# A nanobody against translationally controlled tumor protein

The target is a metazoan homolog of translationally controlled tumor protein: MKIYKDLLTGDEMFTDSYPMKLVDDCIYEVTGKHVTRKVGDIVLAGANPSAEEADEGTEDAAESGVDIVLNQRLSEIGFLQDKKQFQGWLKDYMKLLSKKLEEQSPDKVADFKKRIQPAVVKLMQRHGDFQFFTGESMNAAEGMVAMCEYRNIGGVDTPIMSFFKDGLIEEKV

The starting binder is a nanobody: QLQLVESGGGLVQAGGSMRLSCAASRNVFLYGMGWHRQAPGKQRELVAKIFLELTDYADSVKGRFTISRDNTKNTVYLQMNSLKVEDTAVYYCAAEDVVSGQRYWGQGTQVTVSS

Computed backbone of the complex, before any changes:
């Protein structure tokens, strides 16, 4: 099993257990599904019994959302729904990522610049279709933001989460 | 490397308008583009900057100047309205590669505002 972690924060963003494809040699498009599940299945593994006083209502306590978001504990952020805020984030992220890549593989920075341009153009065209998520550390200032959109696949509105390939490191477990 | 060529400067009366252009020699989509100016005896100062659709302006020009870009022509514009004598300066186009941090300058174009 491969874990794809944010190169800058170390947050676990997704795994190879999800269907995924590489677009423009630059963006991993990871296919999720909308799920509903009990919160207690996650919280009660070694949980404090005092939380169970709210549990008399927890038979109604369920979580729903994109499985990737729930499993990887990603957090939705609303301020990037503003296009200018997203452009500001993107500028800062490109700078941080390219600095990190230059430190590790300086000969790959020129290639990164060429590949990322068409990907950014396509992302900007679809900005209004995205919900935005940080990793578990909630560090949008210094980390990747995942972009979730819905596509009709076989008659089903299917969540597709986009991640920057060059902002990820793979860890085999 | 990247070359920037300004045009559109000249003489204009106070209260008038002028549009500056800056043509880039290659794709500048992922560049922070901007205009700076330098009046005689003064330091060069930022006037306006643009990255994608994100713009910012010096306080002295807010509401009078507008920066824009045409990515199909690799060109950045500065529309200057309600010009004042204090706007008299050499105007320089600047580009910053946001990936590498490298900065490039044009040769400048003179703007003279007469009273």

The site is a helical surface of the target, within the stretches Lys83 to Ser98 and Phe112 to Met124, where lysines and glutamines mix with nonpolar residues. Numbering is sequential along each chain and follows no antibody scheme. All structures and outcomes here are computed: a prediction, not an assay, decides how each mutant fares.

Every edit is made in the binder, and each mutant is built on and compared with the reference, the best design so far. The first reference is the starting nanobody, which has no reliable placement on the target.

## The CDR2 and CDR3 loops

The first mutant changes glutamate 53 to serine and leucine 54 to threonine, both in CDR2 and neither with known contacts. Under these edits, predicted affinity moves downward. The placement stays uncertain, so no contact explains the loss.

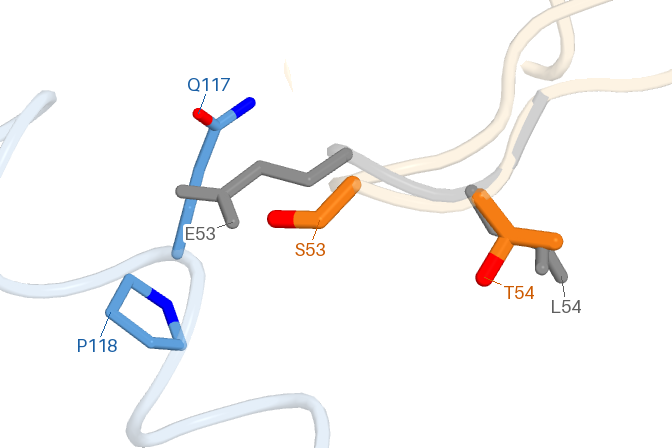
Glutamate 53 to serine and leucine 54 to threonine near target Gln117 and Pro118, with the old binder laid onto the new pose (old side chains gray, new ones orange, target residues blue). The close-ups each come from a single predicted structure, whose polar contacts are dashed; the text counts only contacts that most of the models share.

The next pairs glutamate 53 to arginine with aspartate 97 to glutamate in CDR3, again at positions without defined partners. The computed outcome is negative for binding. One edit reverses a charge and the other lengthens an acid, but the complex is too uncertain to show which matters.

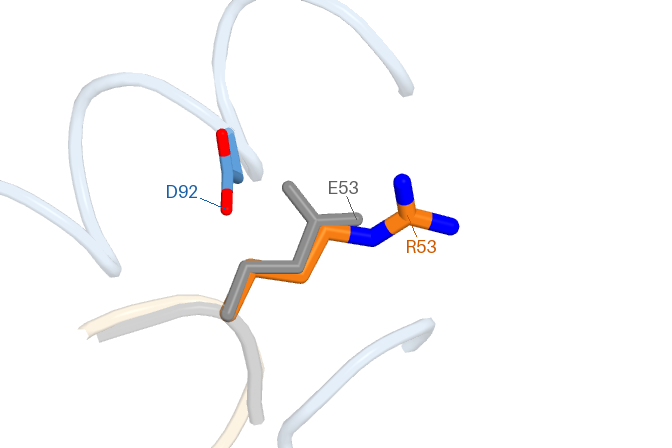
Glutamate 53 to arginine near target Asp92, with the old binder laid onto the new pose.

Glutamate 53 to histidine edits the same unplaced residue alone. In the modelled complex, this mutant binds less favorably than the reference. Its position is also unresolved, though the losses so far hint that glutamate is useful here.

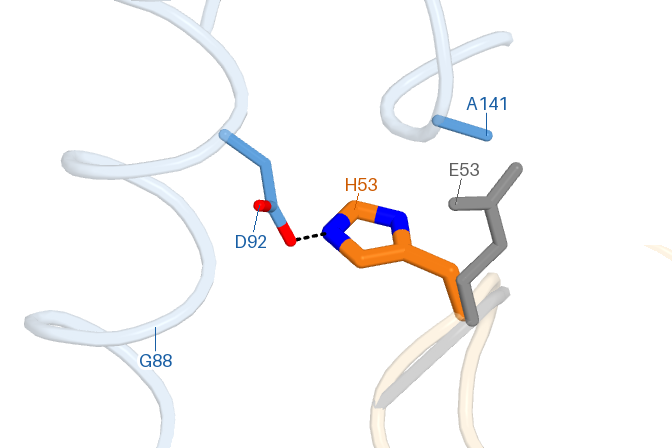
Glutamate 53 to histidine near target Gly88, Asp92 and Ala141, with the old binder laid onto the new pose.

Leucine 52 to methionine and valine 99 to leucine alter nonpolar residues in CDR2 and CDR3, neither with established contacts. Predicted affinity moves sharply upward, and this mutant becomes the reference. The nanobody now has a definite placement. Met52 lies against target Gln87 and Met124, while Leu99 meets target Met94, Ser98 and Lys113 and makes a backbone hydrogen bond with that serine. Longer side chains plausibly reach nonpolar surface better, although neither edit can be credited alone.

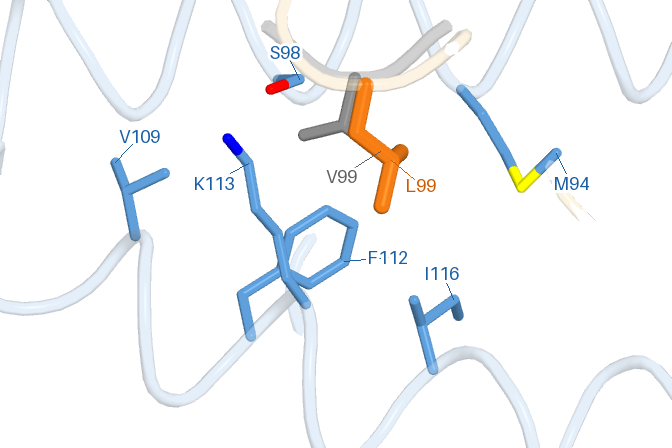
Valine 99 to leucine among target Met94, Ser98, Phe112, Lys113 and Ile116.

Methionine 52 to leucine comes with arginine 103 to glutamine. Met52 touches target Gln87 and Met124, whereas Arg103 has no lasting partner. Against the reference, the computed result is strongly negative for binding. Leu52 keeps target Gln87 but loses Met124, while binder Leu30 and Leu99 gain target Val120 and Phe112, respectively. Methionine's reach may be missed, or Arg103 may matter indirectly.

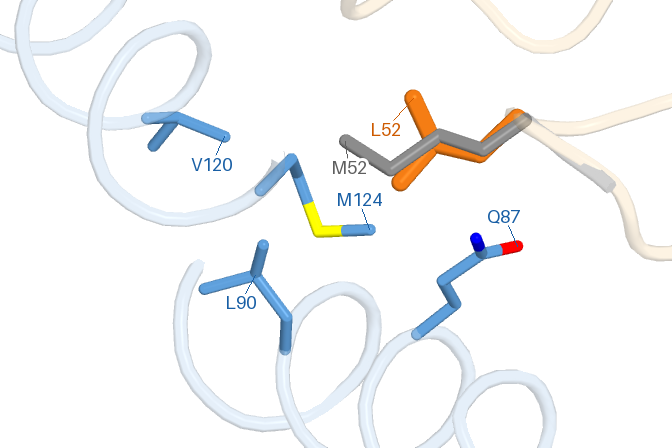
Methionine 52 to leucine beside target Gln87, Leu90, Val120 and Met124.

Phenylalanine 51 to methionine replaces a ring that rests on target Lys91. The mutant is predicted to bind far less favorably than the reference, and it no longer docks reliably. A flat, rigid ring probably covers the lysine's hydrocarbon stem in a way that a flexible chain cannot.

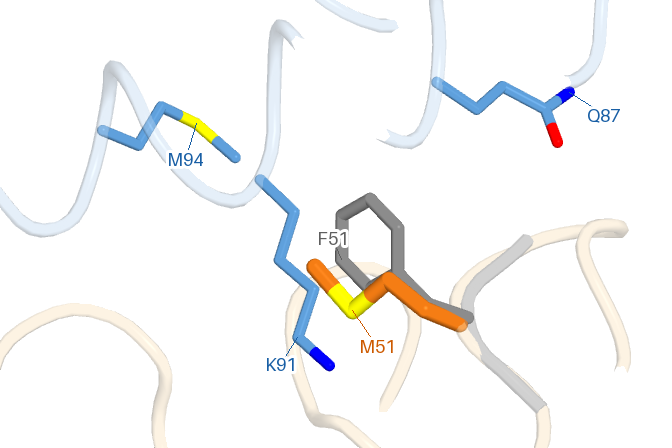
Phenylalanine 51 to methionine near target Gln87, Lys91 and Met94, with the mutant laid onto the earlier pose.

## CDR1 and its neighbors across the helices

Asparagine 27 to histidine accompanies valine 98 to lysine. Asn27 hydrogen bonds to target Gln117, and Val98 sits against target Lys91, Met94 and Lys95. Under these edits, expected affinity falls steeply. No dependable placement remains. A positive charge beside the target's lysines is a likely cause, but the histidine may contribute.

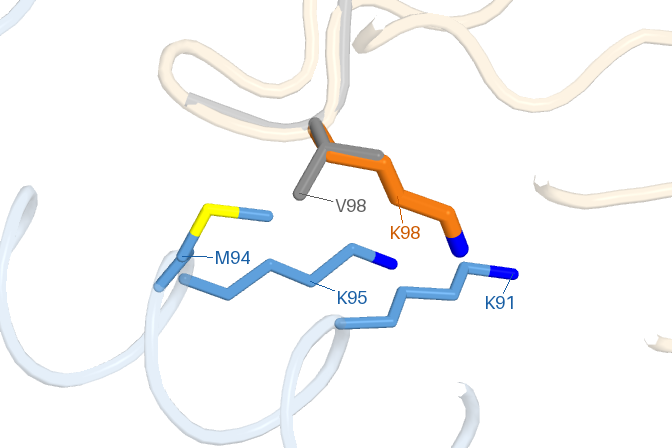
Valine 98 to lysine near target Lys91, Met94 and Lys95, with the mutant laid onto the earlier pose.

Phenylalanine 29 to asparagine is combined with phenylalanine 51 to leucine. The first ring covers target Gln117, Val120 and Val121, and the second target Lys91. The computed effect on binding is strongly negative, and the complex loses its defined arrangement. A polar amide probably suits the valines poorly, though removing Phe51 may be damaging enough by itself.

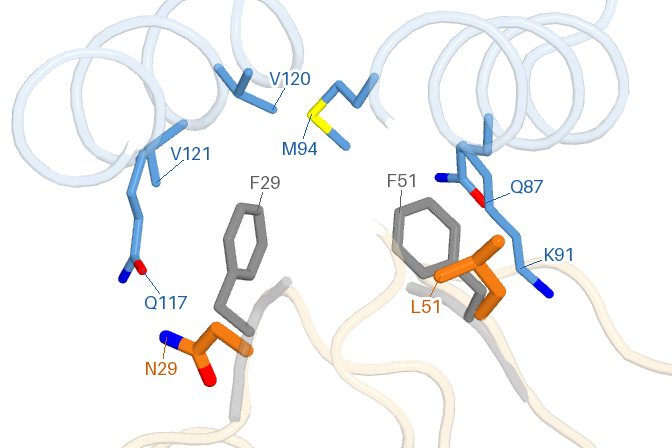
Phenylalanine 29 to asparagine and phenylalanine 51 to leucine near target Lys91, Gln117, Val120 and Val121, with the mutant laid onto the earlier pose.

Leucine 30 to phenylalanine enlarges a residue that touches target Met94 and Gln117. As modelled, this mutant binds much less favorably than the reference. The ring contacts target Ile116, Gln117 and Val120 but leaves Met94. It may be too bulky or rigid to sit where leucine does.

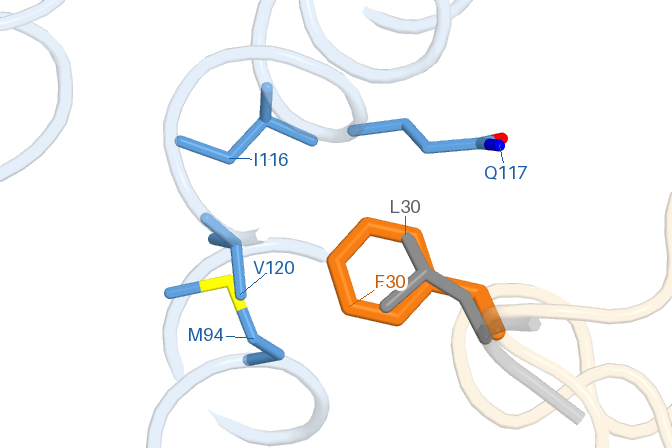
Leucine 30 to phenylalanine among target Met94, Ile116, Gln117 and Val120.

Phenylalanine 29 to isoleucine comes with glycine 32 to glutamate. Phe29 covers target Gln117, Val120 and Val121, while Gly32 makes no consistent contact. Predicted affinity moves upward, and both edits enter the reference. Ile29 retains target Gln117 and Val121, and Glu32 forms a salt bridge with target Lys91. The new charge pair is an attractive explanation, but the two edits are not separated here.

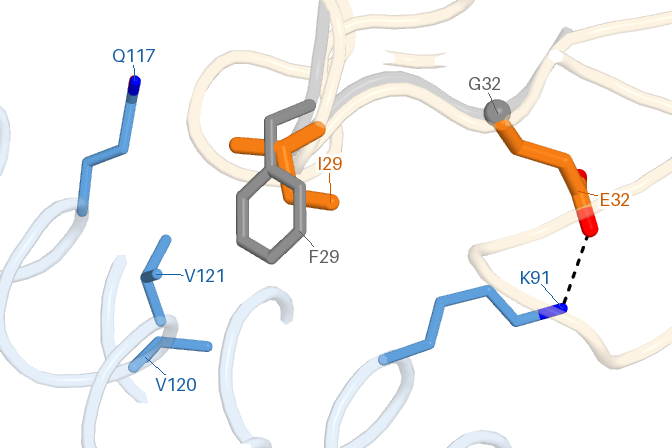
Phenylalanine 29 to isoleucine and glycine 32 to glutamate with target Lys91, Gln117, Val120 and Val121.

## The target's lysine-rich stretch

Leucine 54 to glycine removes a side chain lying against target Lys84 and Gln87. The computed outcome is strongly negative for binding. The backbone hydrogen bond to target Gln87 survives, but the packing disappears. That lost cover, perhaps along with a looser CDR2, probably accounts for the drop.

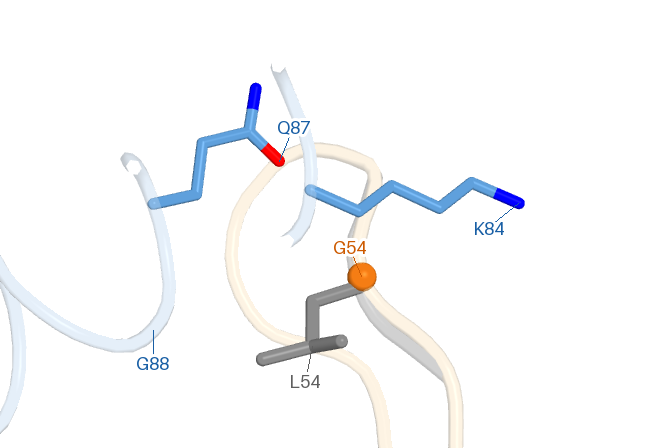
Leucine 54 to glycine beside target Lys84, Gln87 and Gly88.

Valine 98 to aspartate puts an acid where valine touches target Lys91, Met94 and Lys95. In the predicted complex, this mutant binds far less favorably than the reference. Asp98 stays against the lysines but loses Met94. Elsewhere, binder Asp97 gains a salt bridge to target Lys113, binder Lys49 is no longer close to target Lys91, and binder Phe51 loses target Gln87. Better charge pairing apparently cannot make up for lost nonpolar packing and the cost of stripping water from a carboxylate. A need for a nonpolar residue also fits the earlier mutant with lysine here.

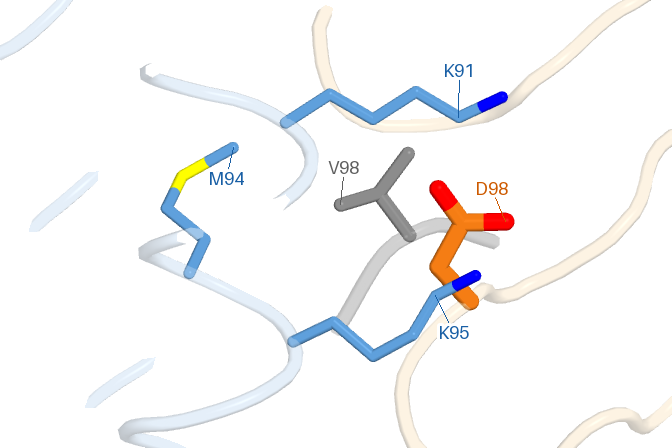
Valine 98 to aspartate beside target Lys91, Met94 and Lys95.

## Target Gln117 to Met124

Asparagine 27 to tyrosine replaces the amide that hydrogen bonds to target Gln117. Under this edit, modelled affinity rises, and the mutant becomes the reference. Tyr27 itself has no persistent target contact. However, binder Ile29 gains target Val120 and binder Leu30 gains target Met94 and Val120, while binder Met52 loses target Leu90. The benefit seems indirect, perhaps from CDR1 settling closer to the nonpolar surface.

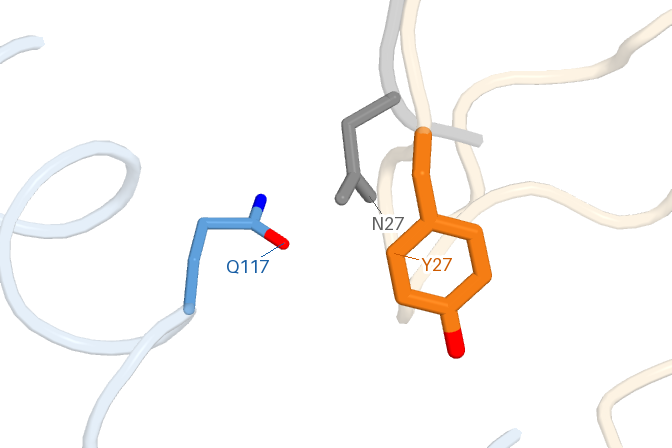
Asparagine 27 to tyrosine near target Gln117.

Isoleucine 29 to phenylalanine and methionine 52 to leucine restore two starting residues. Ile29 touches target Gln117, Val120 and Val121, and Met52 touches target Gln87 and Met124. The computed result is negative for binding. Phe29 loses target Gln117, and binder Glu53 loses a hydrogen bond to target Gln87. Leu52 keeps methionine's partners this time, so leucine can reach target Met124. Either edit could be disturbing the fit.

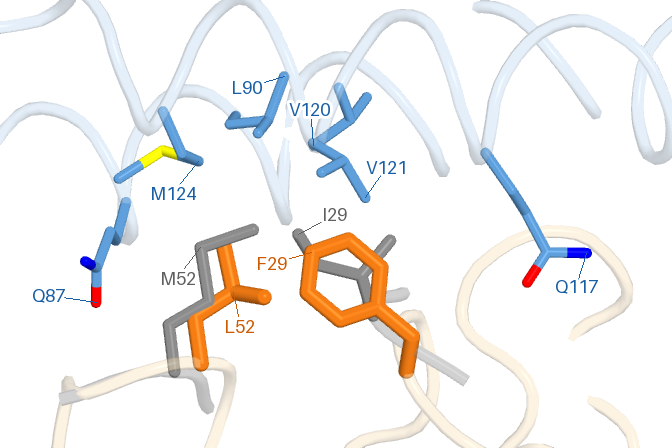
Isoleucine 29 to phenylalanine and methionine 52 to leucine with target Gln87, Gln117, Val120, Val121 and Met124.

## Around target Lys91 and Met94

Phenylalanine 51 to tryptophan is paired with leucine 99 to lysine. Phe51 now rests on target Gln87 and Lys91, and Leu99 on target Met94, Ser98 and Lys113. This mutant is expected to bind much less favorably than the reference, and it cannot be placed with confidence. The larger ring may crowd its site, the new charge may be repelled by target Lys113, or both.

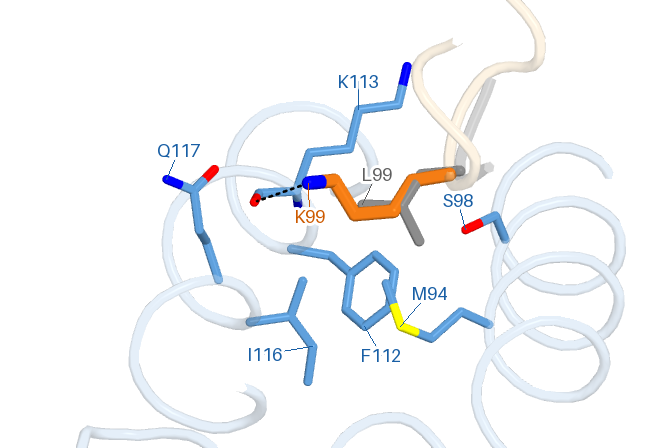
Leucine 99 to lysine near target Met94, Ser98, Phe112 and Lys113, with the mutant laid onto the earlier pose.

Phenylalanine 51 to glutamine comes with glutamate 96 to tyrosine. Phe51 lies on target Gln87 and Lys91, while Glu96 only grazes target Lys95. Predicted affinity moves far downward. The placement becomes uncertain, as in every mutant lacking Phe51, which points to the missing ring without clearing the tyrosine.

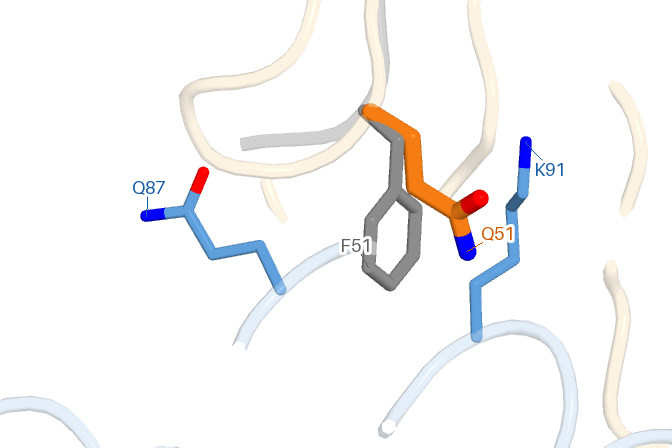
Phenylalanine 51 to glutamine near target Gln87 and Lys91, with the mutant laid onto the earlier pose.

## The whole interface

The best design carries asparagine 27 to tyrosine, phenylalanine 29 to isoleucine, glycine 32 to glutamate, leucine 52 to methionine and valine 99 to leucine. It is predicted to bind far better than the start, through a confidently modelled interface.

Its sequence is: QLQLVESGGGLVQAGGSMRLSCAASRYVILYEMGWHRQAPGKQRELVAKIFMELTDYADSVKGRFTISRDNTKNTVYLQMNSLKVEDTAVYYCAAEDVLSGQRYWGQGTQVTVSS

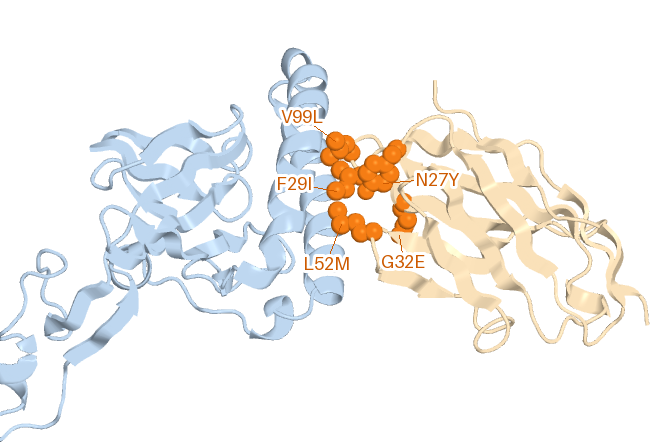
The final complex, with the target pale blue, the binder pale orange and the side chains that differ from the start as orange spheres.

The predictions favor a binder that lays well-sized nonpolar side chains across the helices. Ile29 and Leu30 cover the area around target Val120, Val98 and Leu99 flank target Met94, and Met52 reaches target Met124. Phe51 supplies a ring against target Lys91, and Leu54 packs against target Gln87. Acids complement this packing, with Glu32 pairing with target Lys91, and Glu53 with target Lys83 and Gln87. At position 27, tyrosine is preferred to asparagine despite lacking a steady contact.

Among single edits, the predictions disfavor phenylalanine at binder position 30, methionine at 51, histidine at 53, glycine at 54 and aspartate at 98. Paired edits also caution against other replacements for Phe51 and against lysine at 98 or 99. On this surface, the predictions favor giving the target's lysines nonpolar cover as well as acidic partners, without trading the cover away for charge.